The target was the flagellar protein FliS from Bacillaceae: MDFLTEELLYQKTSQQLTAMLYEKAILNIEESIEHIHNKDFYTANENLKNTSDILHRLGVGLKYEAGVIAEQLDTIYNYVAERVVEGNMKKDITILQDAHRVLTEISAAWNKVMSEEVAQKRPSVHRKLSSYERQISTTTL

The starting binder was a nanobody, numbered here sequentially along its chain: QLQLVESGGGLVQAGGSMRLSCAASRNSFIVYMGWHRQAPGKQRELVAKIFFSVTFYADSVKGRFTISRDNTKNTVYLQMNSLKVEDTAVYYCAAGELLGSSLYWGQGTQVTVSS

Folding the sequences together gives this model.
């Protein structure tokens, strides 16, 4: 069994949590649209409040990541959150469908990256041995 | 490394139109594509961006410029209409990957708007 560093294992858990939050937010928006269509505005409101909480948690998770793309993700989470609030206030399915579309695109990209990262990257203990391995590989050439 | 190649620049009269293209050397995980410009003696500024499917435009170009993306060709476009002399600049393509920490930049293409 290759050892995962605690940092690498923590990173994988955070990425999996992010994927689950996308899925849950998407499902809540889908259910809210159905409830609005059936004029069950109380249940739709509860679904969309949960969606807003999930978007907040996604934004908080970005505070542990750095870089230009993390900043852009924060901006798009805020965009989606504003669309969810507006769609909920107006009971406007078209606005909620826009939020759903954006989240679905993000979730699909996230899942694809996670899938390809696992396929290309093996958990490895040799990171701690890299200088030793580099030394012996140059002699065996 | 992701490489970006801009094309489509050149000389155009004020009121004219021009389309810039930027091709990326690979397709995977590019979630940000955008255009920035730098006029002589000025700082580089955002012109337009597309992040996933959400677009943003600088106020100075809103209603005149349209950004679009063709994912099948790994290409972003900037349609520039009603061009003004103040649109004269070097235009740079930028792209970012989902888990990336920074943007990749093209070498730039000159756009010159004459009165």
């Amino acid at each position: 069994m290759d050892f995962l560093t605690e940092e690498l294992l923590y990173q994988k858990t955070s990425q999996q949590l992010t994927a689950m939050l996308y899925e849950k937010a998407i499902l809540n928006i889908e259910e809210s649209i159905e409830h609005i269509h059936n004029k069950d505005f109380y249940t739709a409101n509860e679904n969309l409040k949960n969606t807003s909480d999930i978007l907040h948690r996604l934004g908080v998770g970005l505070k542990y990541e750095a870089g230009v793309i993390a900043e852009q993700l924060d901006t798009i989470y805020n965009y989606v959150a504003e669309r969810v609030v507006e769609g909920n206030m107006k009971k406007d399915i078209t606005i909620l469908q826009d939020a759903h579309r954006v989240l679905t695109e993000i979730s699909a990209a996230w899942n694809k990256v996670m899938s390809e990262e696992v396929a290309q990257k093996r958990p490895s203990v040799h990171r701690k041995l890299s200088s030793y391995e580099r030394q012996i590989s140059t002699t065996t050439l | 490394q992701l490489q970006l190649v801009e094309s489509g620049g050149g000389l155009v009269q004020a009121g004219g139109s021009m389309r810039l293209s930027c091709a990326a050397s690979r397709n995977s995980f590019i979630v940000y594509m955008g255009w920035h410009r730098q006029a002589p003696g000025k700082q580089r500024e955002l012109v337009a961006k597309i992040f996933f499917s959400v677009t943003f435009y600088a106020d100075s170009v809103k209603g005149r410029f349209t950004i679009s993306r063709d994912n099948t060709k790994n290409t972003v476009y900037l349609q520039m209409n009603s061009l003004k002399v103040e649109d004269t600049a070097v235009y740079y393509c930028a792209a970012g990957e989902l888990l990336g920490s920074s943007l990749y930049w093209g070498q730039g293409t000159q756009v010159t708007v004459s009165s």

All structures and outcomes were computed rather than measured, with each effect judged by comparing predicted interfaces.

The first design made two substitutions in the binder, Phe29→Trp in CDR1 and Ser101→Asp in CDR3. Phe29 had rested against the target's Lys112, Val113 and Glu116, while Ser101 shared a backbone hydrogen bond with target Val68. The modelled interaction got weaker. Both new residues kept those contacts, which left the loss unexplained.

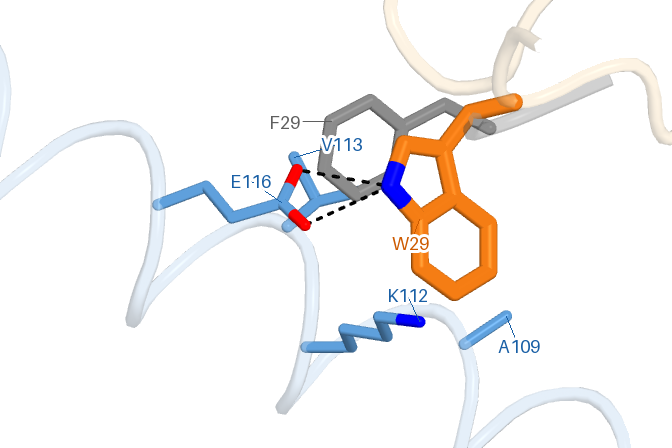
Phe29→Trp beside target Lys112, Val113 and Glu116, with the old side chain gray, the new one orange and target residues blue. These views use one predicted model apiece and draw its polar contacts as dashes; a bond that most other predictions lack is treated as absent in the text.

The next design paired Glu97→Tyr with Leu98→Asp in CDR3. Glu97 had only grazed target Ile69, but Leu98 had nestled among the target's Leu73, Ala109, Trp110 and Val113. Predicted binding weakened, and no reliable pose emerged. Placing a charge in that hydrophobic patch was a likely cost, although the tyrosine may have contributed.

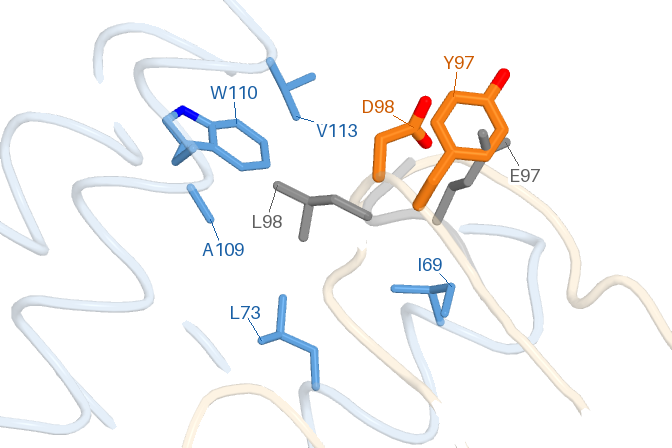
Leu98→Asp and Glu97→Tyr with target Ile69, Leu73, Ala109, Trp110 and Val113.

Phe29→Tyr came with Lys49→Ser in CDR2, changing the ring beside target Val113 and a lysine that hydrogen-bonded to target Gln72. The result was a weaker modelled interaction. Tyr29 gained a hydrogen bond to target Glu116 but lost Val113, and Ser49 hardly reached Gln72. Serine was probably too short to stand in for lysine, though its effect was not isolated.

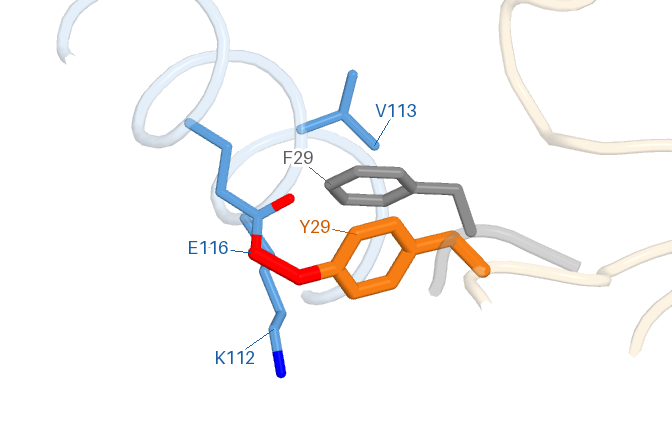
Phe29→Tyr with target Lys112, Val113 and Glu116.

Tyr32→Leu in CDR1 and Leu103→Pro in CDR3 replaced residues that lay against target Gln72 and Val68, respectively. The modelled interaction became much weaker, and the binder could not be placed with confidence. Losing the aromatic ring, constraining the backbone with proline, or both could have been responsible.

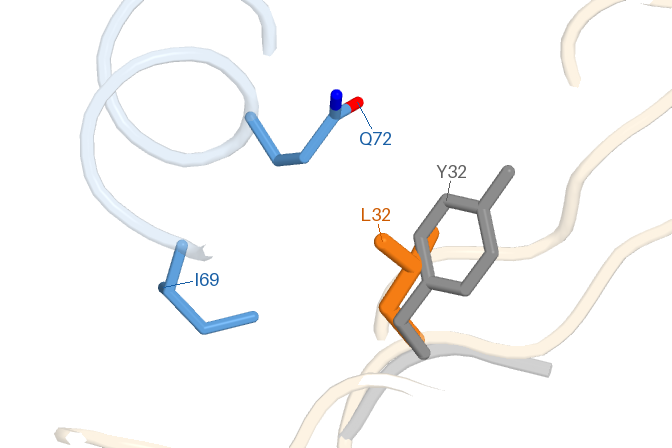
Tyr32→Leu with target Ile69 and Gln72.

Gly96→His and Gly100→Ser added side chains at two CDR3 positions that had just brushed target Ile69. This weakened the predicted interaction. His96 settled against target Val68 and Ile69, and Ser100 stayed marginal, but the binder's Ser101 and Leu103 both lost their hold on Val68. The loop may have shifted to make room, trading established contacts for new ones.

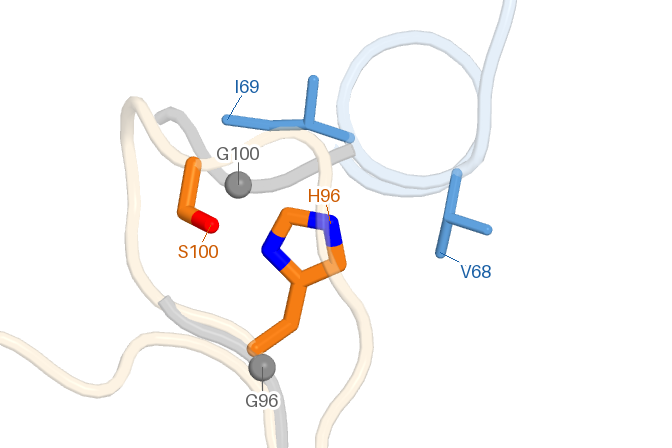
Gly96→His and Gly100→Ser with target Val68 and Ile69.

Gly96→Phe changed the same glycine near target Ile69, this time alongside Leu99→Trp. Leu99 had touched the target's Trp110, Val113 and Met114. Predicted binding fell sharply. There was no dependable pose to inspect, but two bulky rings may have been more than this loop could accommodate.

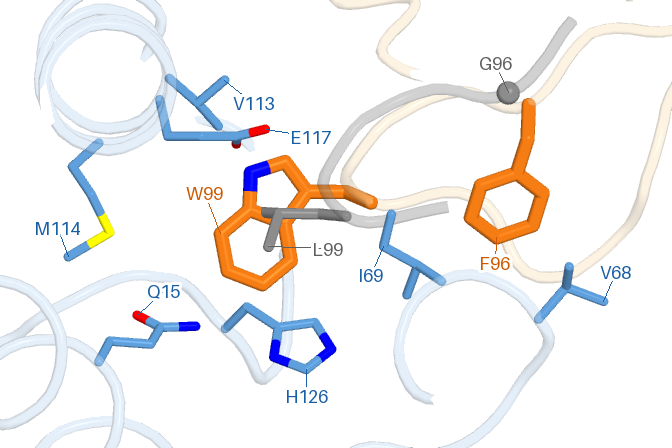
Leu99→Trp and Gly96→Phe with target residues including Val68, Ile69, Val113 and Met114.

Phe29→Tyr then returned with Leu98→Tyr, altering the ring beside target Lys112 and the leucine in the hydrophobic patch around target Trp110. The modelled interaction was essentially unchanged, so the starting binder remained the current lead. Tyr29 touched target Lys112 and Val113, and Tyr98 kept all of the leucine's partners. The patch apparently had room for an aromatic ring.

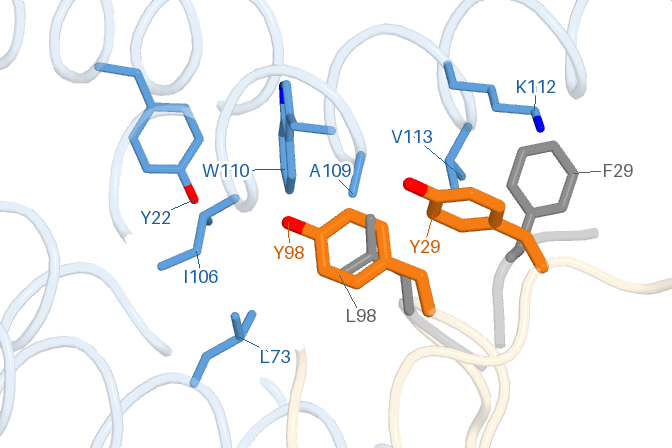
Leu98→Tyr and Phe29→Tyr with target residues including Leu73, Ala109, Trp110, Lys112 and Val113.

Another design combined Phe52→His in CDR2 with Gly100→Ser. Phe52 had lain across the target's Ile76, Glu105, Ile106 and Ala109, while Gly100 skimmed target Ile69. A much weaker modelled interaction followed, with no trustworthy pose. The smaller, more polar histidine probably suited this largely hydrophobic surface poorly, but Ser100 had now appeared in two weakened designs and could not be cleared.

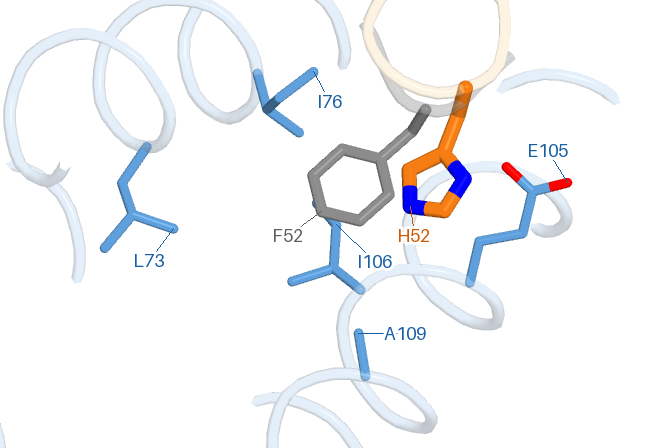
Phe52→His with target Leu73, Ile76, Glu105, Ile106 and Ala109.

Phe29→Lys and Ser101→Pro revisited the ring on target Lys112, Val113 and Glu116 and the serine whose backbone bonded to target Val68. The modelled interaction got stronger, and this design became the current lead. Lys29 formed a salt bridge with Glu116. Pro101 gave up the hydrogen bond and only grazed target Gly67 and Val68, while the binder's Tyr32 and Phe51 both gained contact with target Ile69. The charge pairing, a stiffer CDR3, or both may have helped.

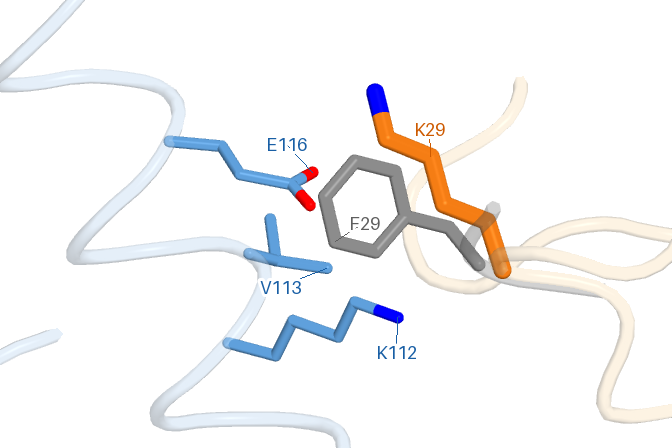
Phe29→Lys with target Lys112, Val113 and Glu116.

On that background, Lys49→Tyr and Pro101→Gln replaced the lysine bonded to target Gln72 and the proline at the edge of target Gly67 and Val68. The predicted interaction weakened greatly, and the binder's placement became uncertain. Both designs that replaced Lys49 had now lost ground, which suggested that its hydrogen bond mattered, although each carried a second substitution.

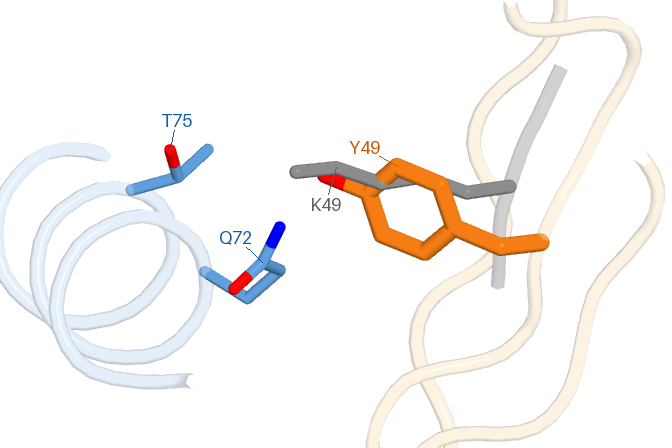
Lys49→Tyr with target Gln72 and Thr75.

Next came Thr55→Pro in CDR2 and Leu103→Phe. Thr55 had made no consistent contact with the target, and Leu103 had leaned on target Val68. The pair strengthened the modelled interaction and was carried forward. Phe103 spread across the target's Val68, Ile69 and Gln72, and the binder's Lys49 gained a hydrogen bond to target Thr75. The larger ring plausibly covered this surface better, while Pro55, still without a regular partner, may have helped shape its loop.

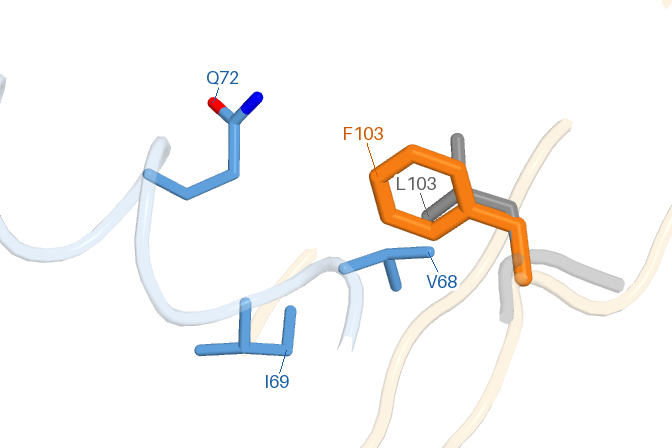
Leu103→Phe with target Val68, Ile69 and Gln72.

Lys29→Gly and Phe51→Leu followed. Lys29 had paired with target Glu116, and Phe51 in CDR2 had contacted the target's Ile69, Gln72, Leu73 and Ile76. Predicted binding grew stronger, making this the current lead. Leu51 sat against target Gln72, Thr75 and Ile76, while Gly29 merely brushed target Lys112. The salt bridge was gone, as were the bond from binder Lys49 to Thr75 and the contact of binder Phe52 with target Ala109. Leucine may have fitted the helix better, but the contacts alone did not explain the gain.

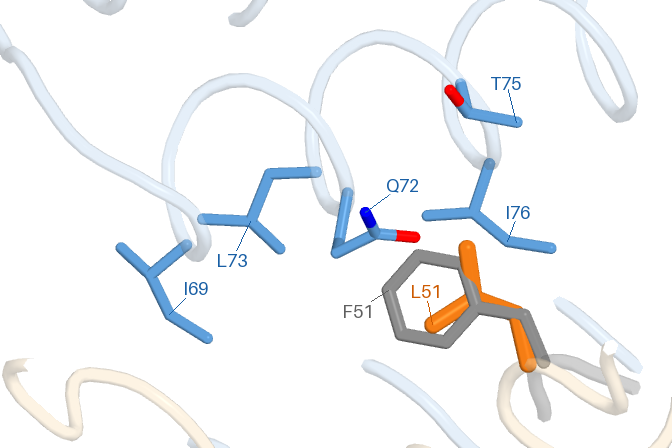
Phe51→Leu with target Ile69, Gln72, Leu73, Thr75 and Ile76.

Leu51→Phe was then paired with Phe103→Ser. Leu51 had touched target Gln72, Thr75 and Ile76, and Phe103 by this stage rested only on target Val68. The modelled interaction got much weaker. Phe51 kept Gln72 and Ile76 but not Thr75, and Ser103 found no lasting partner. The binder's Phe52 regained target Ala109, while its Phe56 lost target Tyr79. Since earlier leads had tolerated Phe51, losing the hydrophobic side chain at 103 seemed the likelier main cost, though the two were not separated.

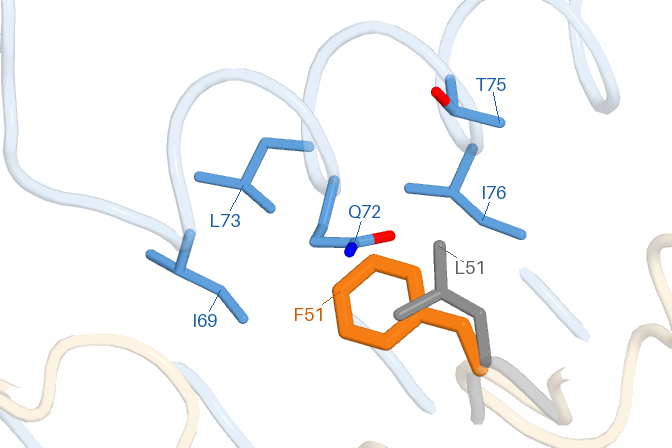
Leu51→Phe with target Ile69, Gln72, Leu73, Thr75 and Ile76.

Leu51→Arg and Phe52→Glu changed neighbours that shared target Ile76, with Phe52 also lying against target Glu105 and Ile106. Predicted binding dropped steeply, leaving no credible pose. Burying charges against these isoleucines was probably costly, and Glu52 may also have been repelled by Glu105.

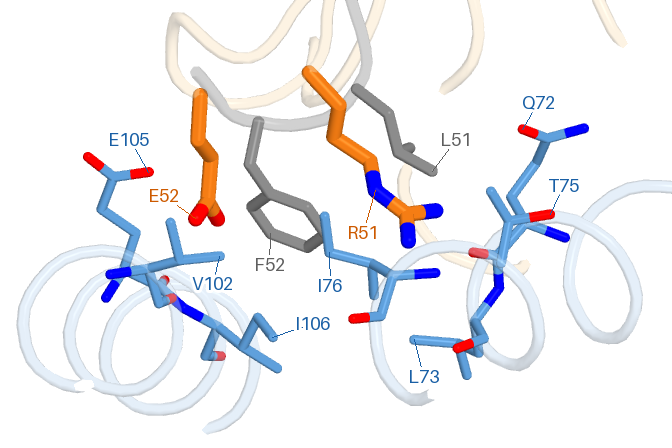
Phe52→Glu and Leu51→Arg laid onto the earlier design's pose, with target residues including Gln72, Ile76, Glu105 and Ile106.

Ser28→Gly in CDR1 and Glu97→Thr in CDR3 replaced residues in light contact with target Lys112 and Ile69, respectively. The modelled interaction held about level, and neither substitution was kept. Both new residues stayed peripheral, which may explain the tolerance. Added contacts from binder Phe52 to target Leu73 and from binder Leu99 to target Val113 brought no clear benefit.

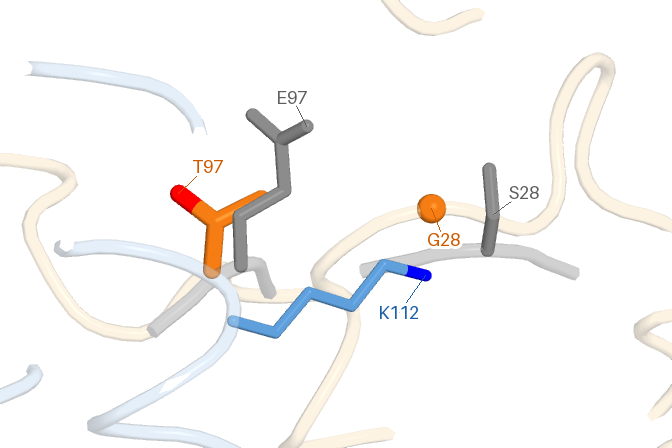
Ser28→Gly and Glu97→Thr with target Lys112.

The best design overall therefore carried Phe29→Gly, Phe51→Leu, Thr55→Pro, Ser101→Pro and Leu103→Phe. Its interface was predicted with confidence, and its modelled interaction was much stronger than that of the starting binder.

Its sequence was: QLQLVESGGGLVQAGGSMRLSCAASRNSGIVYMGWHRQAPGKQRELVAKILFSVPFYADSVKGRFTISRDNTKNTVYLQMNSLKVEDTAVYYCAAGELLGPSFYWGQGTQVTVSS

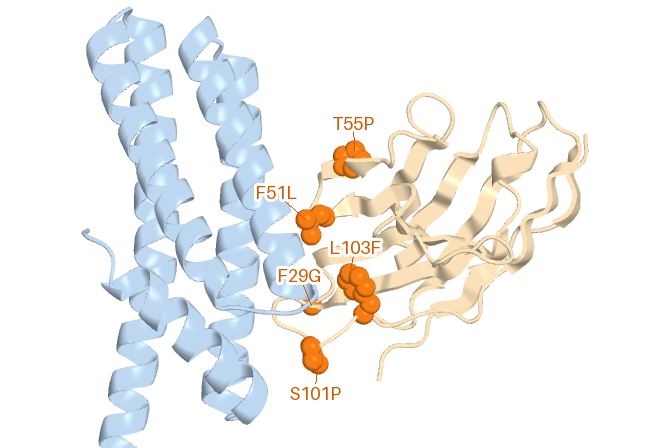
The whole final complex, with the target pale blue, the binder pale orange and side chains that differ from the start as orange spheres.

Against these FliS helices, the predictions favored hydrophobic side chains in CDR2 and CDR3. In CDR2, Leu51, Phe52 and Val54 gathered around target Ile76, and Phe56 covered target Thr75 and Tyr79. In CDR3, Leu98 and Leu99 met target Trp110, with tyrosine apparently tolerated at 98, and Phe103 supplied a large nonpolar partner for target Val68. Polar residues completed the interface: the binder's Tyr32 lay against target Gln72, its Lys49 hydrogen-bonded to the same glutamine, and its Ser53 bonded to target Arg101 and Glu105. Binder positions 53, 54 and 56 were never varied, so their roles rested on the modelled structure alone.

Because substitutions always came in pairs, preferences at single positions remained inferences. The binder needed neither a large side chain at 29 nor a backbone hydrogen bond at 101, and it accepted proline at 55 and 101. The predictions went against designs with charges at 51, 52 or 98, histidine at 52, bulky rings at 96, serine at 100, serine or proline at 103, or the tested replacements for Tyr32 and Lys49.